Designing an antibody Fv against a HicB family antitoxin

The target is a HicB family antitoxin from a type II toxin-antitoxin system of Gammaproteobacteria: MYFSVGIETPNDDTEAYSLVVPALCIGSYRCYSAADTENDIAAMATEAIQLMLETMKEDGFPVAELRDSGKLTYRQLADYQDCDNWLLLHVDVSAFMN

The starting Fv, numbered sequentially along each chain, is: VH: QVQLVQSGAEVKKPGSSVKVSCKASGGTINEHLVSWVRQAPGQGLEWMGWIVPDSGMTNYAQKFQGRVIITADESSNTAYMELNSLKSEDTAVYYCAKDMPPPESGEPYGAGLGLAIWGQGTMVTVSS VL: DIVLTQTPLSLPVSLGDQASISCRSSQSLKDFEGESSLHWYLQKPGQSPKLLIYKASNRASGVPDRFSGSGSGTDFTLKISRVEAEDLGVYFCSQDVDEDNITFGAGTKLELK

Here is the predicted structure of the unmutated complex.
């Protein structure tokens, strides 16, 4: 499954990148992460997605029904207007299905 | 090995619409981006948009926004590109193409691995 | 839009020559993994484009080792160590560093003198 990852670039080099995965911010679930450098973003987002998918599987959430609406939809929403860049990341979800 | 087989050539009048099909064989259309790229006679390549077939998520080049509709049907293993309000400038060969997945299944990867698999192309001629 | 400028636009060669094609980007093509999302395609006459090189320097499956890609960020080169007849055609560079804005270079025609 492809996931849109919203990225908020830090104001200076001492702050981390803030990461959000809107497809996993549904109901009571929230999927956030941080990365110290640009090169860490993909790895940190992947870890956050996999941990959230594992939690959803344990809760009995229907992971096969997850959908990503794409960055063009998300960046119009107030919750994601601070994201100044977006990554499209493929993560295999088959291990997290019932 | 996955192959993409496109529908046959079409001749259209200005103002009409065309819908080109792209069927995968030897594998699934799912999970990977399917892009549509066109090439006018004697000219370069022009990206039109892509779809993620299993989610239906699409992204269109700004030039085609409002005229192009890209869809996919998982049950028929086929992607579609519909171009509306055709003009003579839309005369081109239309290609569908797919990303190559990483060699190791199950590992995460970003989009942007290039277009490894191309359909044979569909000539669309728009003339009165 | 990210503009890719290819030079030369036409490259006349003799068989066995070394060939070199340049692609320059108006913006950095580095992704969040530090790799450059620049790809090279060959389109032979009457055929679909074929992926040769992905992410600047990786040869696609079945591509002979006489093809090599190099460069990072904004400046990229495709080299052919010894041109063969099947290498004739049009070479395109392409970028997809921003997946909502995929662009191609204008092409370089590799042709016999």
């Amino acid at each position: 499954m492809y996931f849109s990852v919203g990225i908020e670039t830090p104001n200076d080099d001492t702050e981390a990148y803030s990461l959000v995965v809107p497809a996993l911010c549904i109901g009571s679930y929230r999927c956030y992460s941080a990365a110290d450098t640009e090169n860490d973003i993909a790895a940190m987002a992947t870890e956050a997605i996999q941990l959230m998918l594992e939690t959803m599987k344990e809760d009995g959430f229907p992971v096969a029904e997850l959908r990503d609406s794409g960055k063009l939809t998300y960046r119009q929403l107030a919750d994601y207007q601070d994201c100044d860049n977006w990554l499209l990341l493929h993560v295999d979800v088959s291990a997290f299905m019932n | 090995q996955v192959q993409l087989v496109q529908s046959g050539a079409e001749v259209k009048k200005p103002g009409s619409s065309v819908k080109v099909s792209c069927k995968a064989s030897g594998g699934t259309i799912n999970e990977h981006l399917v892009s549509w790229v066109r090439q006018a006679p004697g000219q370069g390549l022009e990206w039109m948009g892509w779809i993620v077939p299993d989610s239906g998520m699409t992204n269109y080049a700004q030039k085609f926004q409002g005229r192009v509709i890209i869809t996919a049907d998982e049950s028929s293993n086929t992607a579609y590109m519909e171009l509306n309000s055709l003009k003579s400038e839309d005369t081109a060969v239309y290609y569908c193409a797919k990303d190559m997945p990483p060699p190791e299944s199950g590992e995460p990867y970003g989009a942007g691995l290039g277009l490894a698999i191309w359909g044979q192309g569909t000539m669309v001629t728009v003339s009165s | 839009d990210i503009v890719l400028t290819q030079t030369p636009l036409s490259l006349p060669v003799s068989l066995g020559d070394q060939a070199s094609i340049s692609c320059r980007s108006s913006q950095s093509l580095k992704d969040f993994e530090g790799e450059s999302s620049l790809h090279w395609y060959l389109q032979k006459p009457g055929q679909s484009p074929k992926l040769l090189i992905y992410k600047a320097s990786n040869r696609a499956s079945g591509v002979p080792d006489r093809f090599s890609g190099s460069g990072s960020g904004t400046d990229f080169t495709l080299k052919i160590s010894r041109v063969e007849a099947e290498d004739l055609g049009v070479y395109f560079c392409s970028q997809d560093v921003d997946e909502d804005n995929i662009t191609f270079g204008a092409g370089t025609k590799l042709e016999l003198k």

Every structure and effect described here is computed, not measured.

1. What does light E33N do to the starting design? Prediction: binding is essentially unchanged. In CDR-L1, light E33 rests against the target's helical A42, whereas the shorter asparagine only grazes A42 and N39. Light F32 also loses its contact with target N85, and light D100 its salt bridge to target R75. These losses seem to matter little, and the starting design remains the current lead.

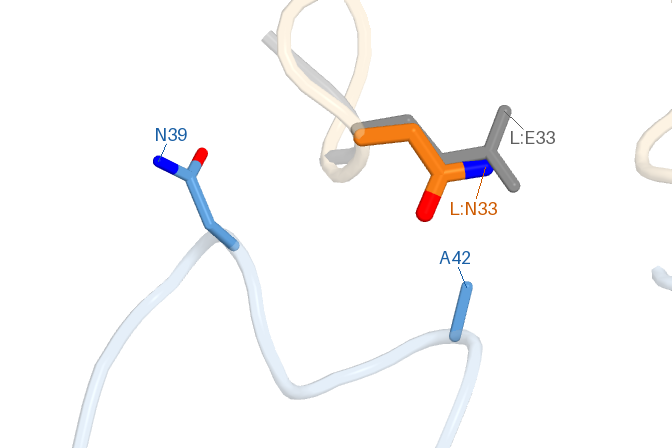
Light E33N near target N39 and A42, with the old side chain gray, the new one orange and target residues blue. The close-ups each come from a single predicted structure, whose polar contacts are dashed; a bond that most other predictions lack is treated as absent in the text.

2. How does heavy D54V/G56D fare in CDR-H2? Prediction: the complex is stabilized. Heavy D54 hardly reaches the target's loop residue R67, but valine makes a backbone hydrogen bond to it. Position 56 has no lasting target contact before or after. The new bond may help, though neither replacement is tested alone. Both are carried forward.

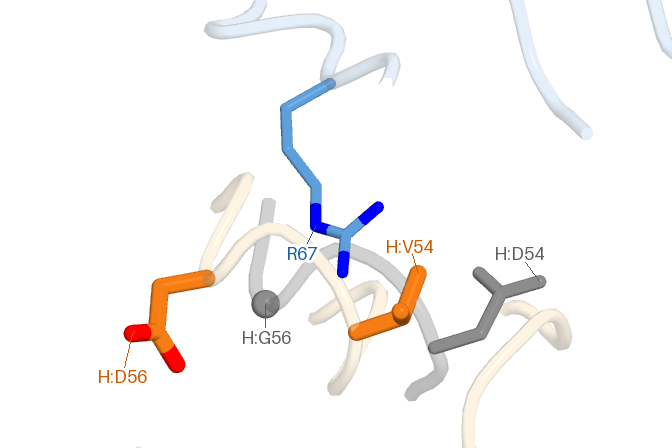
Heavy D54V/G56D with target R67.

3. What follows from heavy L33T/D99I? Prediction: computed binding goes down sharply, with no reliable placement of the Fv. In the current lead, heavy L33 in CDR-H1 brushes target Y2 and L88, while heavy D99 in CDR-H3 hydrogen-bonds to Y2. An isoleucine side chain cannot make that bond, a plausible cost, although the threonine may share responsibility.

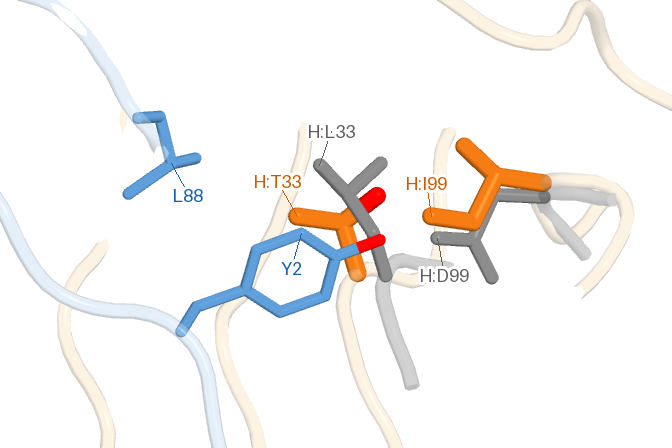
Heavy L33T/D99I laid onto the earlier design's pose, with target Y2 and L88.

4. What about heavy Y109R with light F32Q? Prediction: this candidate binds far worse, and its pose is uncertain. Heavy Y109 in CDR-H3 lightly touches the target strand at L88, L89 and H90. Light F32 nestles among target I7, E38, I41, N85 and L87. Trading two aromatic rings for flexible polar side chains probably sacrifices hydrophobic packing, but their separate effects are unknown.

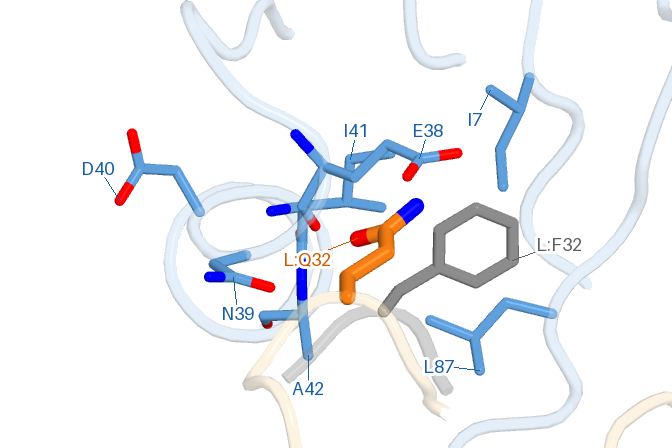
Light F32Q laid onto the earlier design's pose, with target I7, E38, I41 and L87.

5. How does heavy M57I affect the complex? Prediction: it destabilizes it. From CDR-H2, heavy M57 lies along the target's D68, S69 and G70 loop and reaches L88. Shorter, branched isoleucine may be unable to span both surfaces, though no dependable pose emerges to show this.

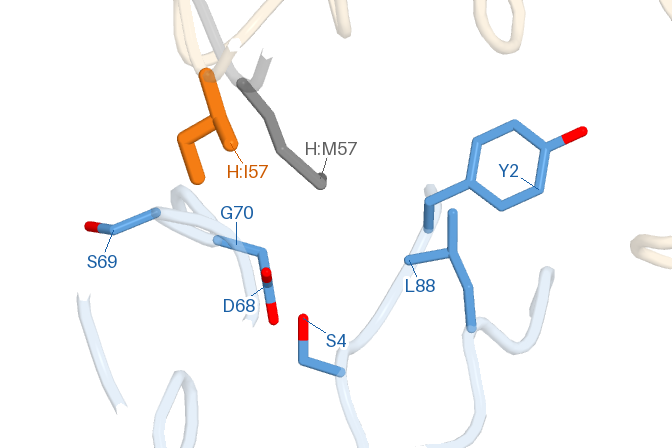
Heavy M57I laid onto the earlier design's pose, with target D68, S69, G70 and L88.

6. What happens with heavy D99P? Prediction: binding is greatly diminished, and the binding geometry is left unresolved. Proline removes the carboxylate that hydrogen-bonds to target Y2 and may also distort CDR-H3. This single replacement shows that position 99 is sensitive in its own right.

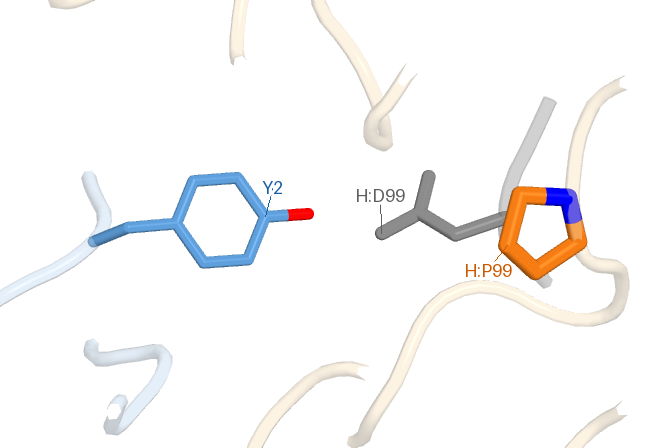
Heavy D99P with target Y2.

7. What is the effect of light F32V? Prediction: binding is reduced, with no trustworthy pose. Valine is hydrophobic but much smaller than the ring that spans target I7, E38, I41, N85 and L87. This pocket between helix and strands seems to need size as well as nonpolar character.

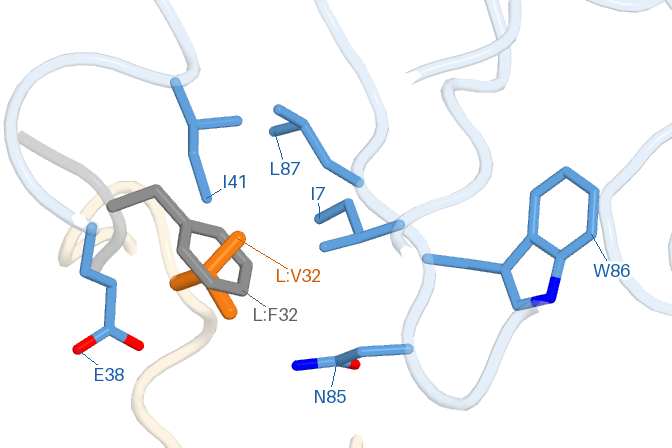
Light F32V with target I7, E38, I41, N85 and L87.

8. Where does heavy G110S lead? Prediction: computed binding goes up. Glycine in CDR-H3 skims target L88 and L89, and serine extends that light contact to A42 and L87. A side chain here may begin to fill the space between the target's helix and strand. This candidate becomes the current lead.

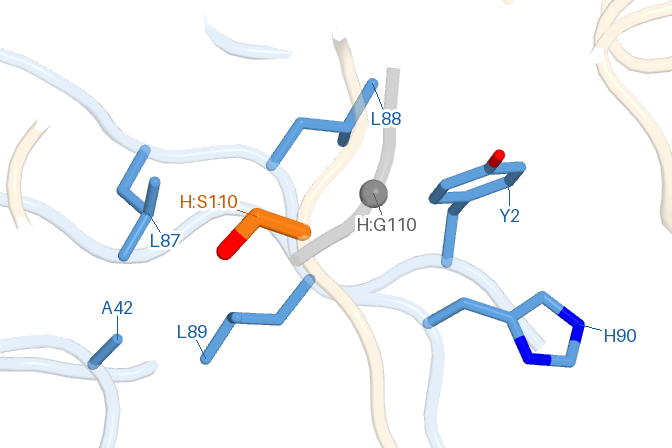
Heavy G110S with target A42, L87, L88 and L89.

9. How does heavy P103T with light F32Y compare? Prediction: the pair boosts binding. Light Y32 keeps all the packing of phenylalanine and adds a hydrogen bond to target N85, presumably through its hydroxyl. Heavy position 103, in CDR-H3, makes no persistent target contact as either residue. Tyrosine offers the more visible explanation, but an effect of threonine on loop shape cannot be excluded. Both are kept.

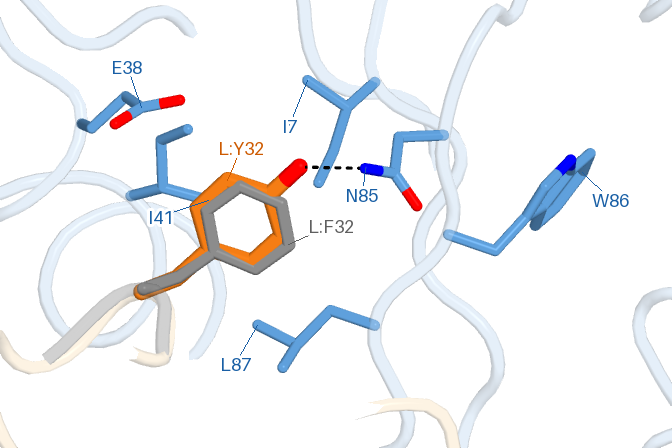
Light F32Y with target I7, E38, I41, N85 and L87.

10. What comes of heavy D99T/Y109W? Prediction: this candidate binds worse. Threonine merely brushes target Y2, where aspartate makes a hydrogen bond. Tryptophan retains the packing and backbone pairing of heavy Y109 with target H90 but gives up its contact with Y2, and heavy A111 loses Y2 too. The looser hold on Y2 is a likely cause, to which either replacement could contribute.

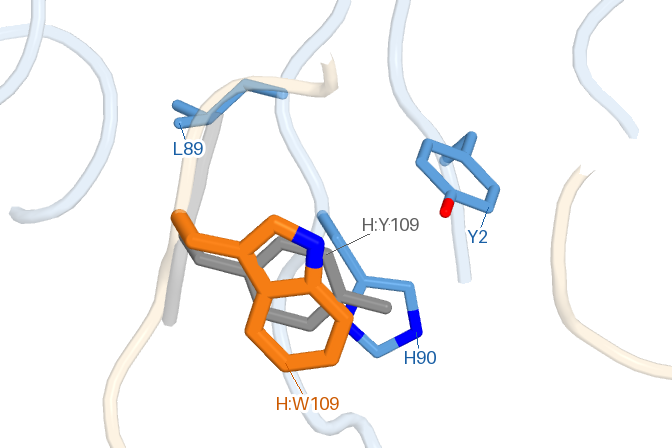
Heavy Y109W with target Y2, L89 and H90.

11. What does heavy S55L/M57Y do? Prediction: it strongly destabilizes the complex, leaving no credible pose. Heavy S55 sits at the edge of target R67 and D68, and heavy M57 fits against D68, G70 and L88. Two bulkier side chains may crowd CDR-H2 against this target loop, though the effect cannot be assigned to either one.

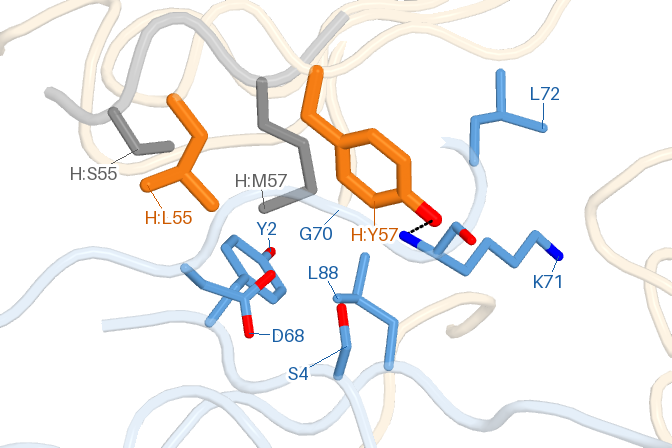
Heavy S55L/M57Y with target D68, G70 and L88.

12. What results from heavy V54I? Prediction: computed binding stays about level. Isoleucine preserves the backbone hydrogen bond to target R67 and adds packing against that residue. The extra contact brings no clear benefit, perhaps because the bond they share matters more, so the current lead keeps valine.

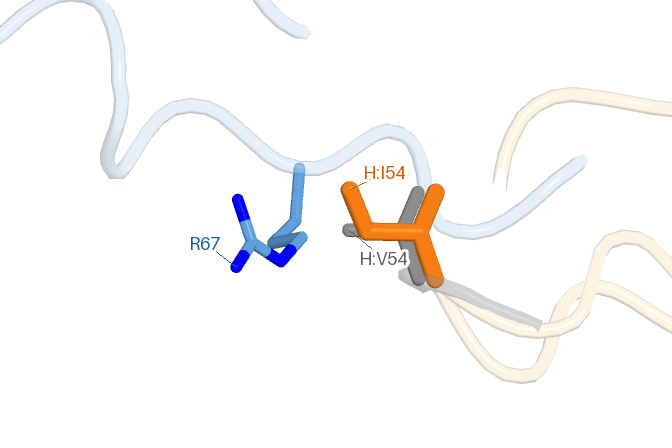
Heavy V54I with target R67.

13. How does heavy S110H turn out? Prediction: binding is diminished. Histidine presses on target L87 and L89, which serine only approaches, but loses the light touches on A42 and L88. Closer contact is not necessarily favorable: a rigid, polar ring may sit poorly against these leucines. Serine stays.

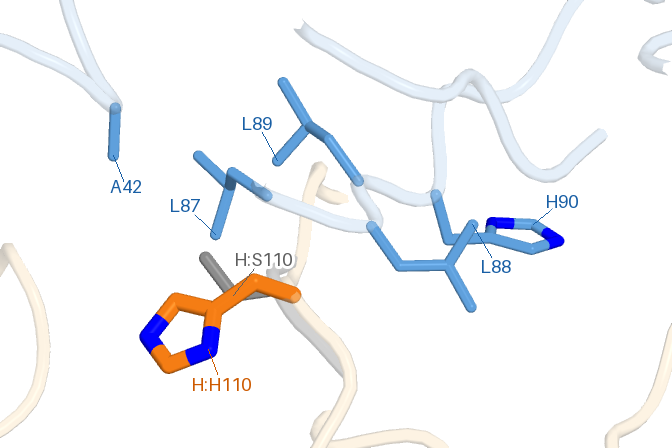
Heavy S110H with target A42, L87, L88 and L89.

14. What about heavy P108Y with light D98P? Prediction: computed binding goes down. In CDR-H3, tyrosine broadens proline's contact with target T46 to include A42, A43 and V91. In CDR-L3, proline meets target L87 but loses the backbone hydrogen bond between light D98 and target K71, and light D100 no longer rests on K71. The weaker hold on this lysine, or altered loop shapes, may outweigh the added packing.

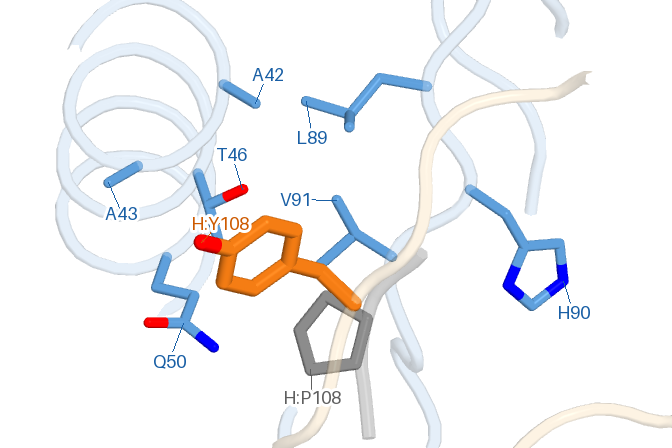
Heavy P108Y with target A42, A43, T46 and V91.

15. What is the effect of heavy S110M? Prediction: binding is improved. Methionine replaces serine's glancing contacts with firm packing on target A42 and L89. Being flexible and nonpolar, it can plausibly fill the gap between helix and strand more fully than glycine or serine and more comfortably than histidine. It joins the current lead.

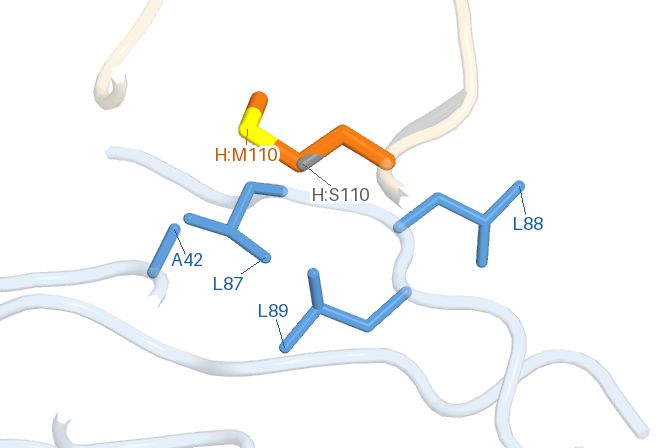
Heavy S110M with target A42, L87, L88 and L89.

16. How does heavy A111F fare? Prediction: it stabilizes the complex. Phenylalanine in CDR-H3 keeps alanine's backbone pairing and packing with target L88, though not its contact with Y2. Elsewhere, light E99 gains packing and a salt bridge with target K71, light D100 stops packing there, and heavy E31 comes near the like-charged target D92. The benefit may come from better coverage of L88 or from this wider adjustment, which the contacts cannot distinguish. The replacement is kept.

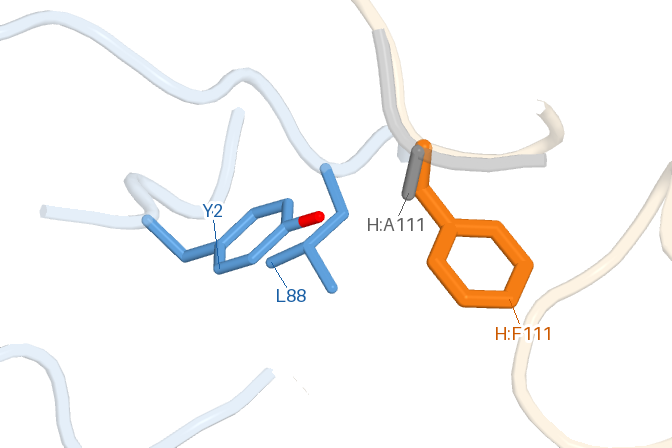
Heavy A111F with target Y2 and L88.

17. What does heavy M57I do in the current lead, with its altered CDR-H3? Prediction: binding is again reduced. This time there is a pose to read: isoleucine holds on to target S69 and G70 but loses L88, and heavy E31 loses a backbone hydrogen bond to target H90. This supports the idea that methionine's reach matters.

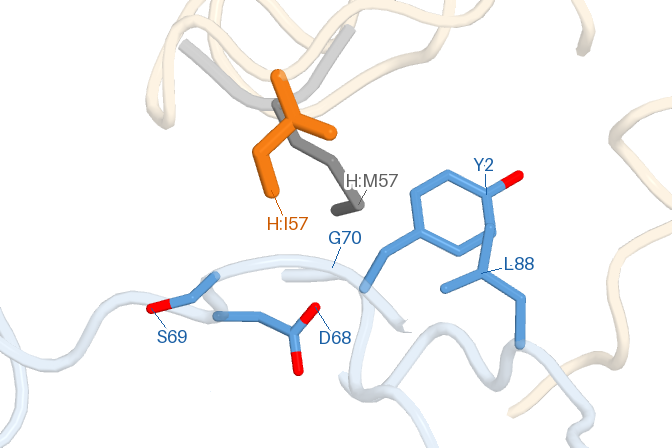
Heavy M57I with target S69, G70 and L88.

The best design overall is candidate 16, carrying heavy D54V/G56D/P103T/G110M/A111F and light F32Y. It is predicted to bind far better than the starting Fv, with a confidently modelled interface: VH: QVQLVQSGAEVKKPGSSVKVSCKASGGTINEHLVSWVRQAPGQGLEWMGWIVPVSDMTNYAQKFQGRVIITADESSNTAYMELNSLKSEDTAVYYCAKDMPPTESGEPYMFGLGLAIWGQGTMVTVSS VL: DIVLTQTPLSLPVSLGDQASISCRSSQSLKDYEGESSLHWYLQKPGQSPKLLIYKASNRASGVPDRFSGSGSGTDFTLKISRVEAEDLGVYFCSQDVDEDNITFGAGTKLELK

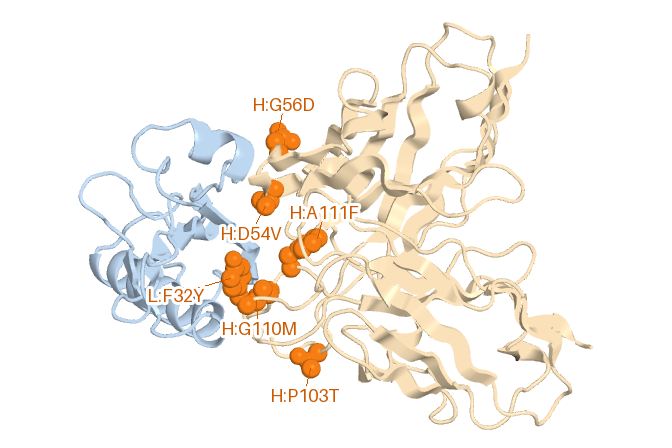
The final complex, with the target pale blue, the binder pale orange and side chains that differ from the start as orange spheres.

What does this target want from a binder? The predictions favor a CDR-H3 that pairs with the target's strand, backbone to backbone, through heavy Y109 at H90 and heavy F111 at L88. Between them, heavy 110 does best with flexible, nonpolar methionine against target A42 and L89. Target Y2 takes a hydrogen bond from heavy D99, with heavy L33 and V52 packed nearby.

Around this core, the predictions favor an aromatic ring at light 32, with tyrosine able to bond to target N85, and a long, unbranched methionine at heavy 57 to reach from the target loop to L88. Valine or isoleucine serves at heavy 54 beside target R67, and the acidic light D98, E99 and D100 complement target K71.

The predictions disfavor replacing heavy D99, shrinking light 32, branching heavy 57 and placing histidine at heavy 110. They also disfavor enlarging heavy 55 and 57 together, and combining heavy P108Y with light D98P. More contact alone does not ensure better predicted binding.